User: How does a nanobody hold a site where greasy side chains on helices and strands lie among polar and acidic ones? My target is a DUF1307 domain-containing protein from Faecalicoccus.

Target: MNGGVMEVSSDFEYNKDKDIILSQKQHTLITVSDQNTYDQMVQTFQASQQANDYKDIKGVSYSFENNDENLSIDETIDINFNTISSDDYHVMVNGQTDVKGTSSPIISATKTKENLESMGFVCEMQ

Starting nanobody, numbered sequentially: DVQLVESGGGLVQPGGSLRLSCAASESFFKFKRMAWYRQGPGEQRELVAVILRDGTTVYADSVKGRFTISRDNAKNMVYLLMSNLRPEDTAVYYCNRNFFPPWGQGTQVTVSS

Predicted structure:
């Protein structure tokens, strides 16, 4: 391996008593070992204009930062579950939920943890 | 209905070729950037290739010259043409625009002699 190692992590806020997610912040950290690949990747991510794709989606914010010393790019996506519609959330997760509609999604925190663990994530609550 | 579905994986000998496909609904495809990434057994996730709406691409060093990402906007498809496959290319391959979990099932590529 040498190009594009990905570390994906999410921090959730949730209501423990109701078992519902309130917000999610995802970091996708991509680290390369080669300066030329890094330069091309930064230019490509800047040119992607990914923020324009999210600017009209209520409850979602997007940013990225690059680190020249580490040769890394960190994309951040924030979701406010009190604001985002279920239709938009369905798009954000690439169709991987059954929730749909204009109202905001009600997503179980414990089921989300179970699903992520089934995909190999290490999850901690509290 | 919005969903990303990967296909085209399989068992292939070293030096062989495969073409992976990623199908999406028209509304989902309006997002400009699409990407392939992969995860091998016990390995970290690796970005493979990115393609922008205008056709601009970037590739991981490990696949440059061997893999080609492309898109067909009329069919709402993204492809990954893999040539000169090596055992280290063995992984589950996923297509995604934002790397946001949960992910789909992906498509398994196995390169073995």
């Amino acid at each position: 391996m040498n190009g594009g190692v990905m570390e994906v992590s999410s921090d959730f806020e949730y209501n423990k008593d109701k078992d519902i997610i309130l917000s999610q912040k995802q970091h996708t950290l991509i680290t390369v070992s080669d300066q030329n690949t890094y330069d091309q990747m930064v230019q490509t991510f800047q040119a992607s204009q990914q923020a324009n794709d999210y600017k009209d989606i209520k409850g979602v914010s997007y940013s990225f930062e690059n680190n020249d010393e580490n040769l890394s790019i960190d994309e951040t996506i924030d979701i406010n579950f009190n604001t985002i519609s279920s239709d938009d959330y369905h798009v954000m997760v690439n169709g991987q939920t059954d929730v749909k509609g204009t109202s905001s999604p009600i997503i179980s925190a414990t089921k989300t943890k179970e699903n992520l663990e089934s995909m190999g994530f290490v999850c901690e609550m509290q | 209905d919005v969903q990303l579905v990967e296909s085209g994986g399989g068992l292939v000998q070293p030096g062989g070729s495969l073409r992976l496909s990623c199908a999406a609904s028209e509304s989902f495809f309006k997002f400009k950037r699409m990407a392939w990434y992969r995860q091998g057994p016990g390995e970290q996730r690796e970005l493979v290739a990115v393609i922008l709406r205008d056709g601009t691409t970037v590739y991981a060093d490990s696949v440059k010259g061997r893999f080609t990402i492309s898109r067909d906007n009329a069919k709402n498809m993204v492809y990954l043409l893999m040539s000169n496959l090596r055992p280290e290319d063995t992984a589950v391959y996923y297509c995604n625009r934002n790397f946001f979990p949960p992910w789909g099932q992906g498509t398994q590529v196995t390169v073995s002699s």

Reply: It has to cover the hydrophobic patches while leaving polar groups with partners or water. In the starting model, its CDR3 lies between the target's strands and the helix bearing Val91, while its framework hydrogen-bonds to the backbone of target Gly4 and Met6. Every structure and outcome here comes from a prediction model, not an assay.

User: I'll mutate only the nanobody, comparing each mutant with the baseline, the best design so far. Tyr59 in CDR2 grazes target Thr37, and Phe100 in CDR3 lies against target Gln24, Gln26, Ile77, Ile79 and Val93. Would Tyr59 to Phe with Phe100 to Glu hurt its grip?

Reply: Yes, predicted binding weakens greatly, and no reliable complex emerges. Burying a charge among hydrophobic residues is the likely cost, though the mutations aren't separated.

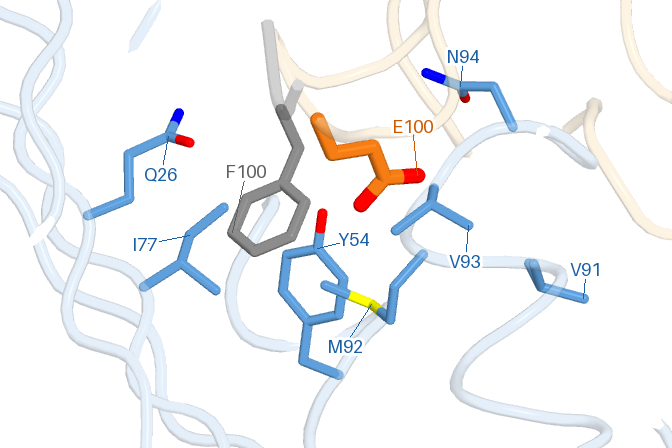
Phe100 to Glu, overlaid on the baseline pose near target Ile77 and Val93, with the old side chain gray, the new orange and the target blue. Each close-up shows one of several predicted models, with close polar atoms joined by dashes; some don't hold up in repeat predictions, and the text doesn't count them.

User: Lys30 in CDR1 has no stable target contact. Does Lys30 to Arg reduce affinity?

Reply: No, it raises predicted affinity and becomes the baseline. Arg30 brushes target Ile57 and Val91, and the nanobody's Arg33 gains target Gln50. Arginine's reach may help, though such light contacts explain little.

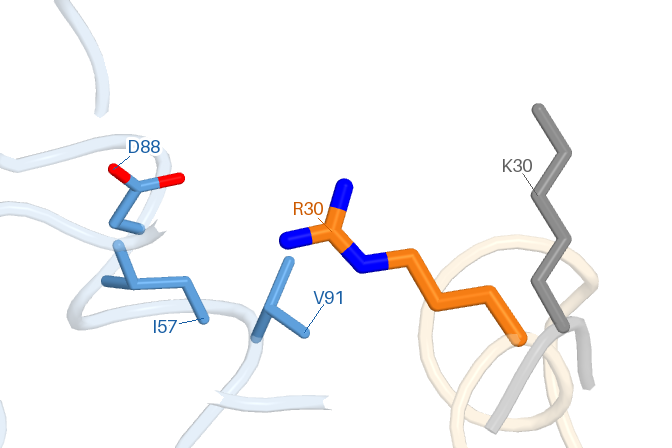
Lys30 to Arg beside target Ile57, Asp88 and Val91.

User: Val58 in CDR2 rests on the target helix at Gln40, Met41 and Thr44. Is binding gained or reduced with Val58 to Ser?

Reply: Reduced, in the model. Ser58 loses Thr44, and the nanobody's Arg33 loses several packing contacts. The smaller, polar side chain probably covers the helix less well.

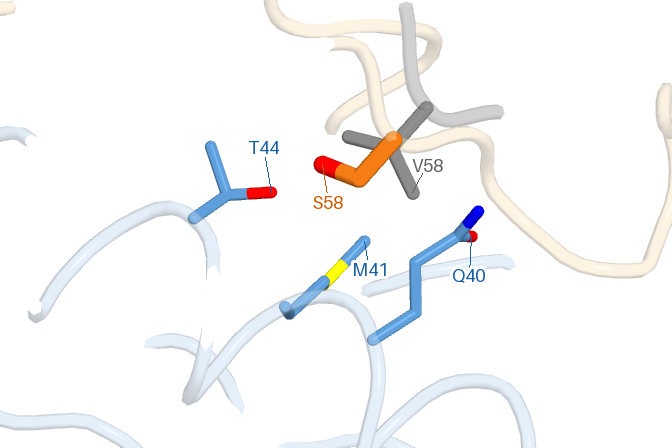
Val58 to Ser beside target Gln40, Met41 and Thr44.

User: Pro101 in CDR3 touches target Leu116 and Phe121. True or false: Pro101 to Gly together with Val58 to Ser would boost affinity.

Reply: False; predicted affinity falls much further than with Ser58 alone. Gly101 only skims target Val93, and the framework's backbone bonds to target Gly4 and Met6 vanish. Glycine likely leaves the hydrophobic patch bare and loosens the loop.

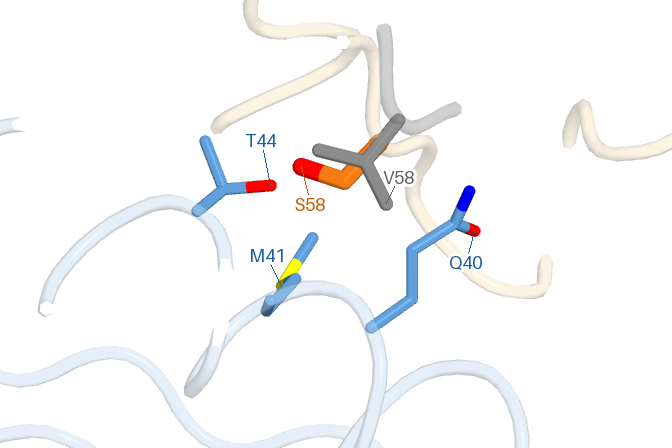
Val58 to Ser in the double mutant, beside target Gln40, Met41 and Thr44.

User: Phe28 in CDR1 meets target Asn94, and Pro102 in CDR3 meets target Val93, Gln96 and Met119. Would Phe28 to Thr with Pro102 to Gln hurt the grip?

Reply: Yes, predicted binding drops sharply, with no dependable pose. Both replace nonpolar rings with polar groups, and either could be responsible.

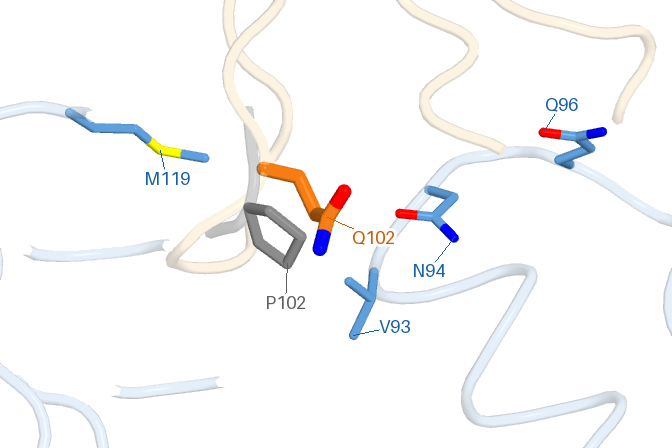
Pro102 to Gln near target Val93, Gln96 and Met119.

User: Does Pro101 to Val, at the contact with target Leu116 and Phe121, reduce affinity?

Reply: Yes, the prediction is far worse, and the nanobody can't be placed with certainty. This loop may need proline's rigidity, given its current neighbors.

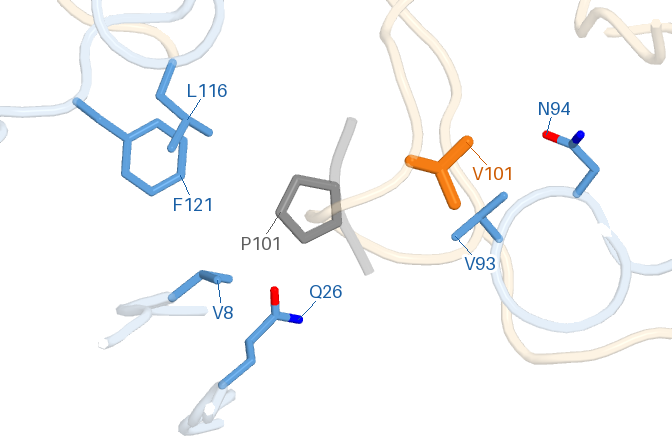
Pro101 to Val near target Val8, Leu116 and Phe121.

User: Phe31 in CDR1 sits against target Asp53, Tyr54 and Val91. Is binding gained or reduced with Phe31 to His?

Reply: Greatly reduced, by prediction, leaving the pose uncertain. Histidine's smaller, more polar ring probably suits Tyr54 and Val91 poorly.

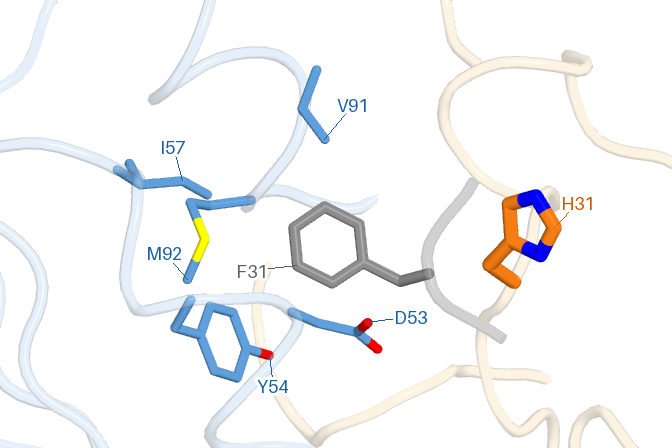
Phe31 to His, overlaid on the baseline pose near target Asp53, Tyr54 and Val91.

User: True or false: Val58 to Ser on the helix, with Phe100 to Leu in the pocket around target Ile77, would boost affinity.

Reply: True, predicted affinity goes up, and this is the new baseline. Ser58 touches target Gln40 and Thr44, while Leu100 keeps Gln26 and Ile77 and adds Met92. Since Ser58 alone is unfavorable, leucine probably drives the gain, perhaps fitting better than a rigid ring.

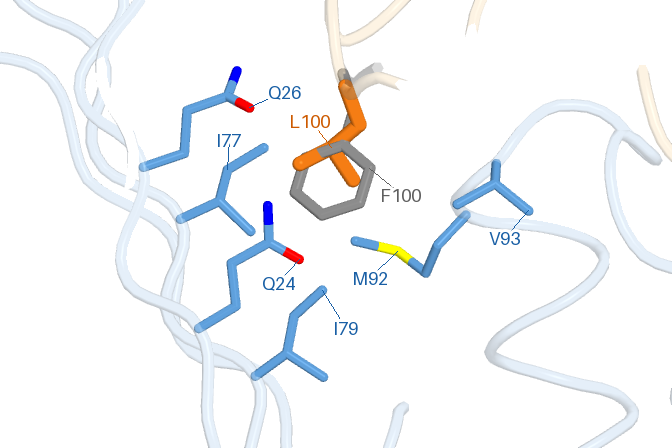
Phe100 to Leu among target Gln26, Ile77 and Met92.

User: Would Ser58 to His, against target Gln40 and Thr44, hurt the grip?

Reply: Yes, modelled binding weakens considerably. His58 trades target Gln40 for Met41, which the nanobody's Leu47 loses. The ring may crowd this spot.

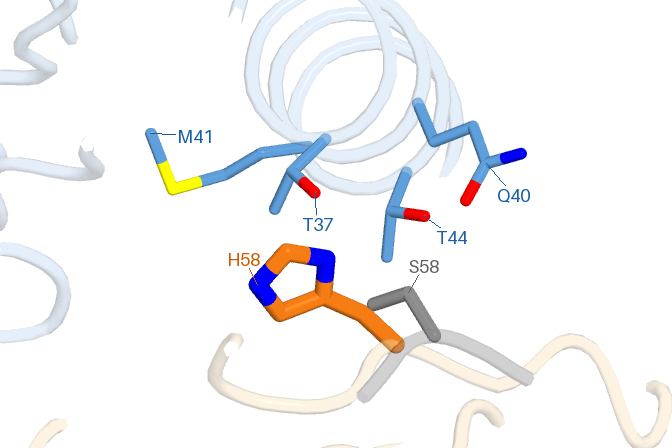
Ser58 to His beside target Gln40, Met41 and Thr44.

User: Leu52 in CDR2 covers target Thr44, Ala47 and Ser48. Does Leu52 to Asp reduce affinity?

Reply: Yes, predicted affinity plunges, and no trustworthy arrangement remains. Aspartate would likely shed water here with no positive partner to compensate.

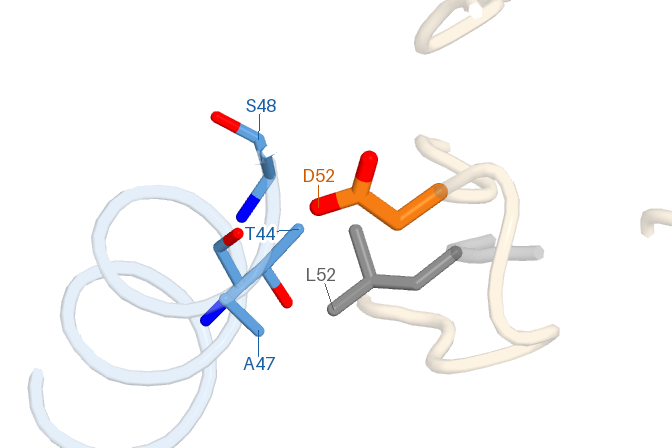
Leu52 to Asp beside target Thr44, Ala47 and Ser48.

User: Asn98 in CDR3 hydrogen-bonds to the backbone of target Met92, and Pro102 touches target Val93. Is binding gained or reduced with Asn98 to Leu plus Pro102 to Ala?

Reply: Heavily reduced in the prediction, with the docking unresolved. Leucine's side chain can't make that bond and alanine frees the backbone, so either may matter.

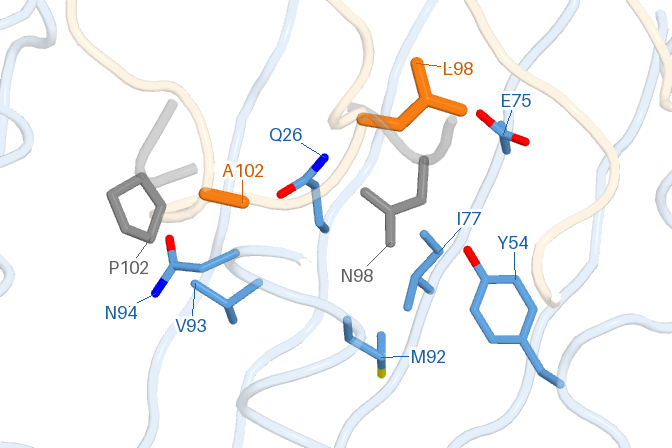
Asn98 to Leu and Pro102 to Ala near target Tyr54, Met92 and Val93.

User: True or false: Arg30 to His, where arginine brushes target Ile57 and Val91, would boost affinity.

Reply: False; computed affinity falls steeply. His30 holds no lasting contact, and the nanobody's Arg45 loses its backbone bond to target Met6. Shorter reach or lost charge may contribute, but the local contacts don't explain so large a drop.

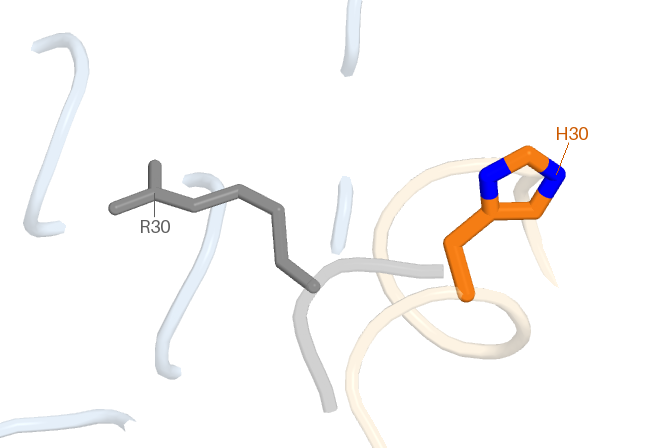
Arg30 to His, with the baseline overlaid on the new pose and no target residue close enough to draw.

User: Arg33 in CDR1 forms a salt bridge with target Glu75 and lies along Phe45, Ser48 and Gln50. Would Arg33 to Met hurt the grip?

Reply: Yes, severely, according to the model, which finds no convincing complex. Methionine is long but neutral, suggesting the charge pairing matters.

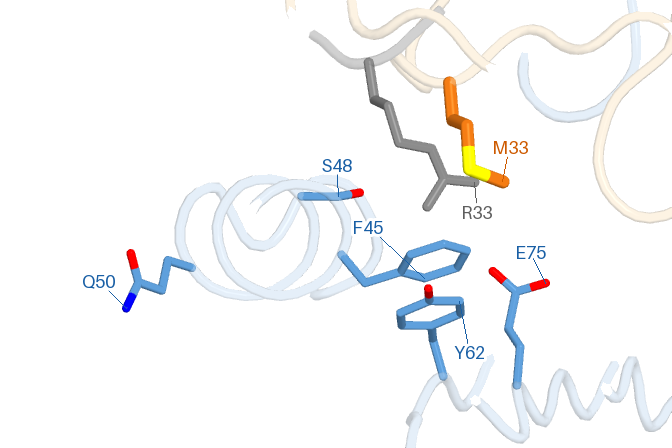
Arg33 to Met near target Phe45, Gln50 and Glu75.

User: Ser27 in CDR1 just reaches target Val91. Does Ser27 to Arg reduce affinity?

Reply: Yes, it lowers predicted affinity. Arg27 presses on Val91 and other contacts appear, while the nanobody's Arg45 loses a hydrogen bond to target Met119. The cause is unclear, but added contact evidently needn't help.

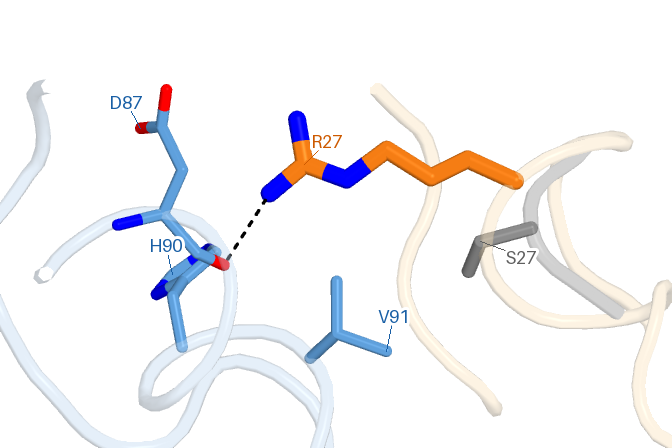
Ser27 to Arg near target Asp87, His90 and Val91.

User: Is binding gained or reduced with Ser58 to Gln, again facing target Gln40 and Thr44?

Reply: Sharply reduced, in the model, with no credible placement. Like histidine, glutamine may be too large here.

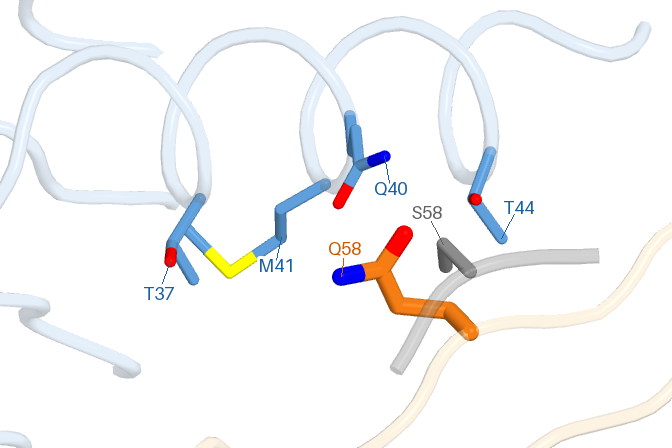
Ser58 to Gln beside target Thr37, Gln40 and Thr44.

User: Pro101 now touches target Val8, Leu116 and Phe121. True or false: Pro101 to Val would boost this baseline's affinity.

Reply: True, predicted affinity rises, making this the baseline. Val101 keeps Leu116 and Phe121, and its backbone hydrogen-bonds to target Gln24 and Gln26. Unlike proline, valine has a backbone NH to donate. The same mutation fares badly with Val58 and Phe100, so neighboring Leu100 may let the loop settle into these bonds.

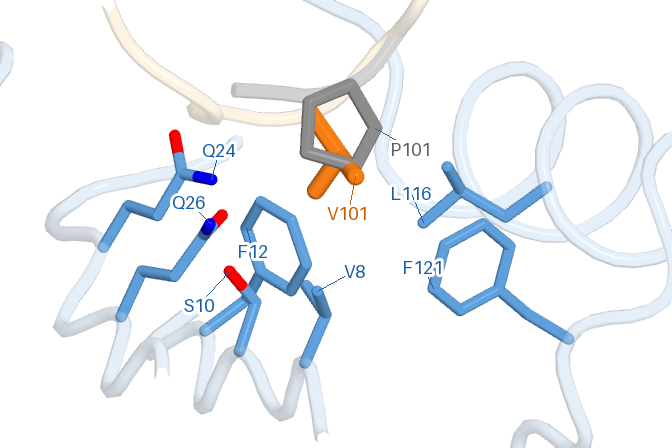
Pro101 to Val among target Gln24, Gln26, Leu116 and Phe121.

User: Would Val101 to Phe, at those same contacts, hurt the grip?

Reply: Yes, predicted binding weakens. The backbone bonds survive, but Phe101 trades target Phe121 for Met119, and the nanobody's Trp103 also loses Phe121. The ring seems too bulky.

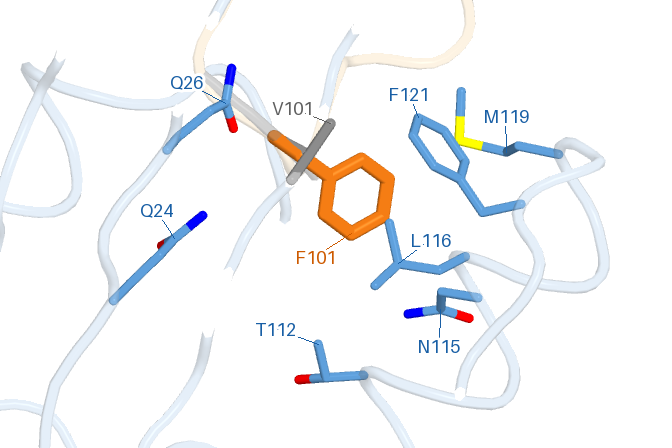
Val101 to Phe near target Leu116, Met119 and Phe121.

User: Leu100 now contacts target Gln26, Ile77, Ile79, Met92 and Val93. Does Leu100 to Phe reduce affinity?

Reply: Yes, the predicted loss is large. Phe100 swaps target Met92 for Gln24, and the nanobody's Asp61 and Lys64 lose their hydrogen bonds to target Thr37. The ring may shift the whole nanobody, and both mutants pairing Phe100 with Val101 fare badly.

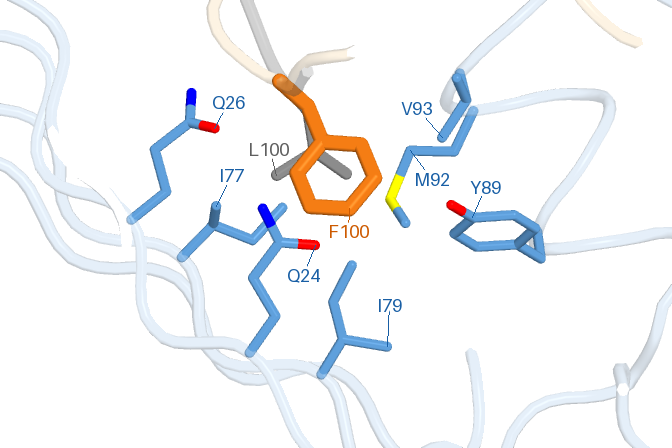
Leu100 to Phe among target Gln24, Ile77, Met92 and Val93.

User: Which design comes out best?

Reply: It carries Lys30 to Arg, Val58 to Ser, Phe100 to Leu and Pro101 to Val. Its modelled interface is confident, and it is predicted to bind far better than the start.

Final nanobody: DVQLVESGGGLVQPGGSLRLSCAASESFFRFKRMAWYRQGPGEQRELVAVILRDGTTSYADSVKGRFTISRDNAKNMVYLLMSNLRPEDTAVYYCNRNFLVPWGQGTQVTVSS

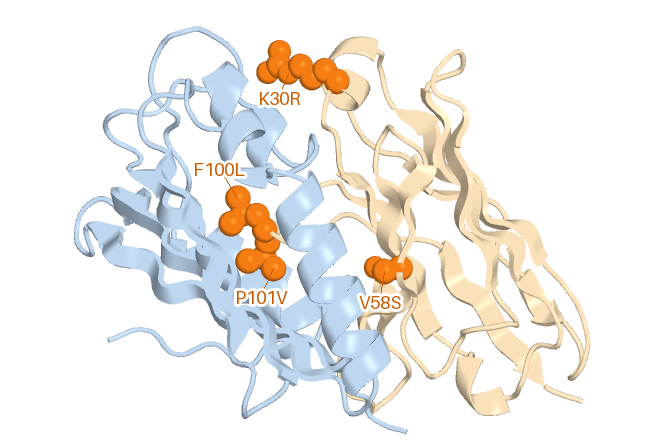
The whole final complex, with the target pale blue, the nanobody pale orange and the changed side chains as orange spheres.

User: What does this target want from a binder?

Reply: The predictions favor a snug aliphatic pair in CDR3: Leu100 in the pocket of target Ile77, Met92 and Val93 and, given that leucine, Val101 against target Leu116 and Phe121, its backbone bonded to Gln24 and Gln26.

Elsewhere on the nanobody, they favor positive Arg33 opposite target Glu75, hydrophobic Phe31 and Leu52 on the helices, arginine at 30 and small residues at 27 and 58. Keeping Phe28, Asn98 and Pro102 is prudent, though they change only in double mutants, as is preserving the framework's backbone bonds to target Gly4 and Met6.

They disfavor acids on the hydrophobic patches, bulk at 58, phenylalanine at 100 or 101 and glycine at 101. They also favor judging adjacent loop positions together, since one mutation can have opposite effects in different backgrounds.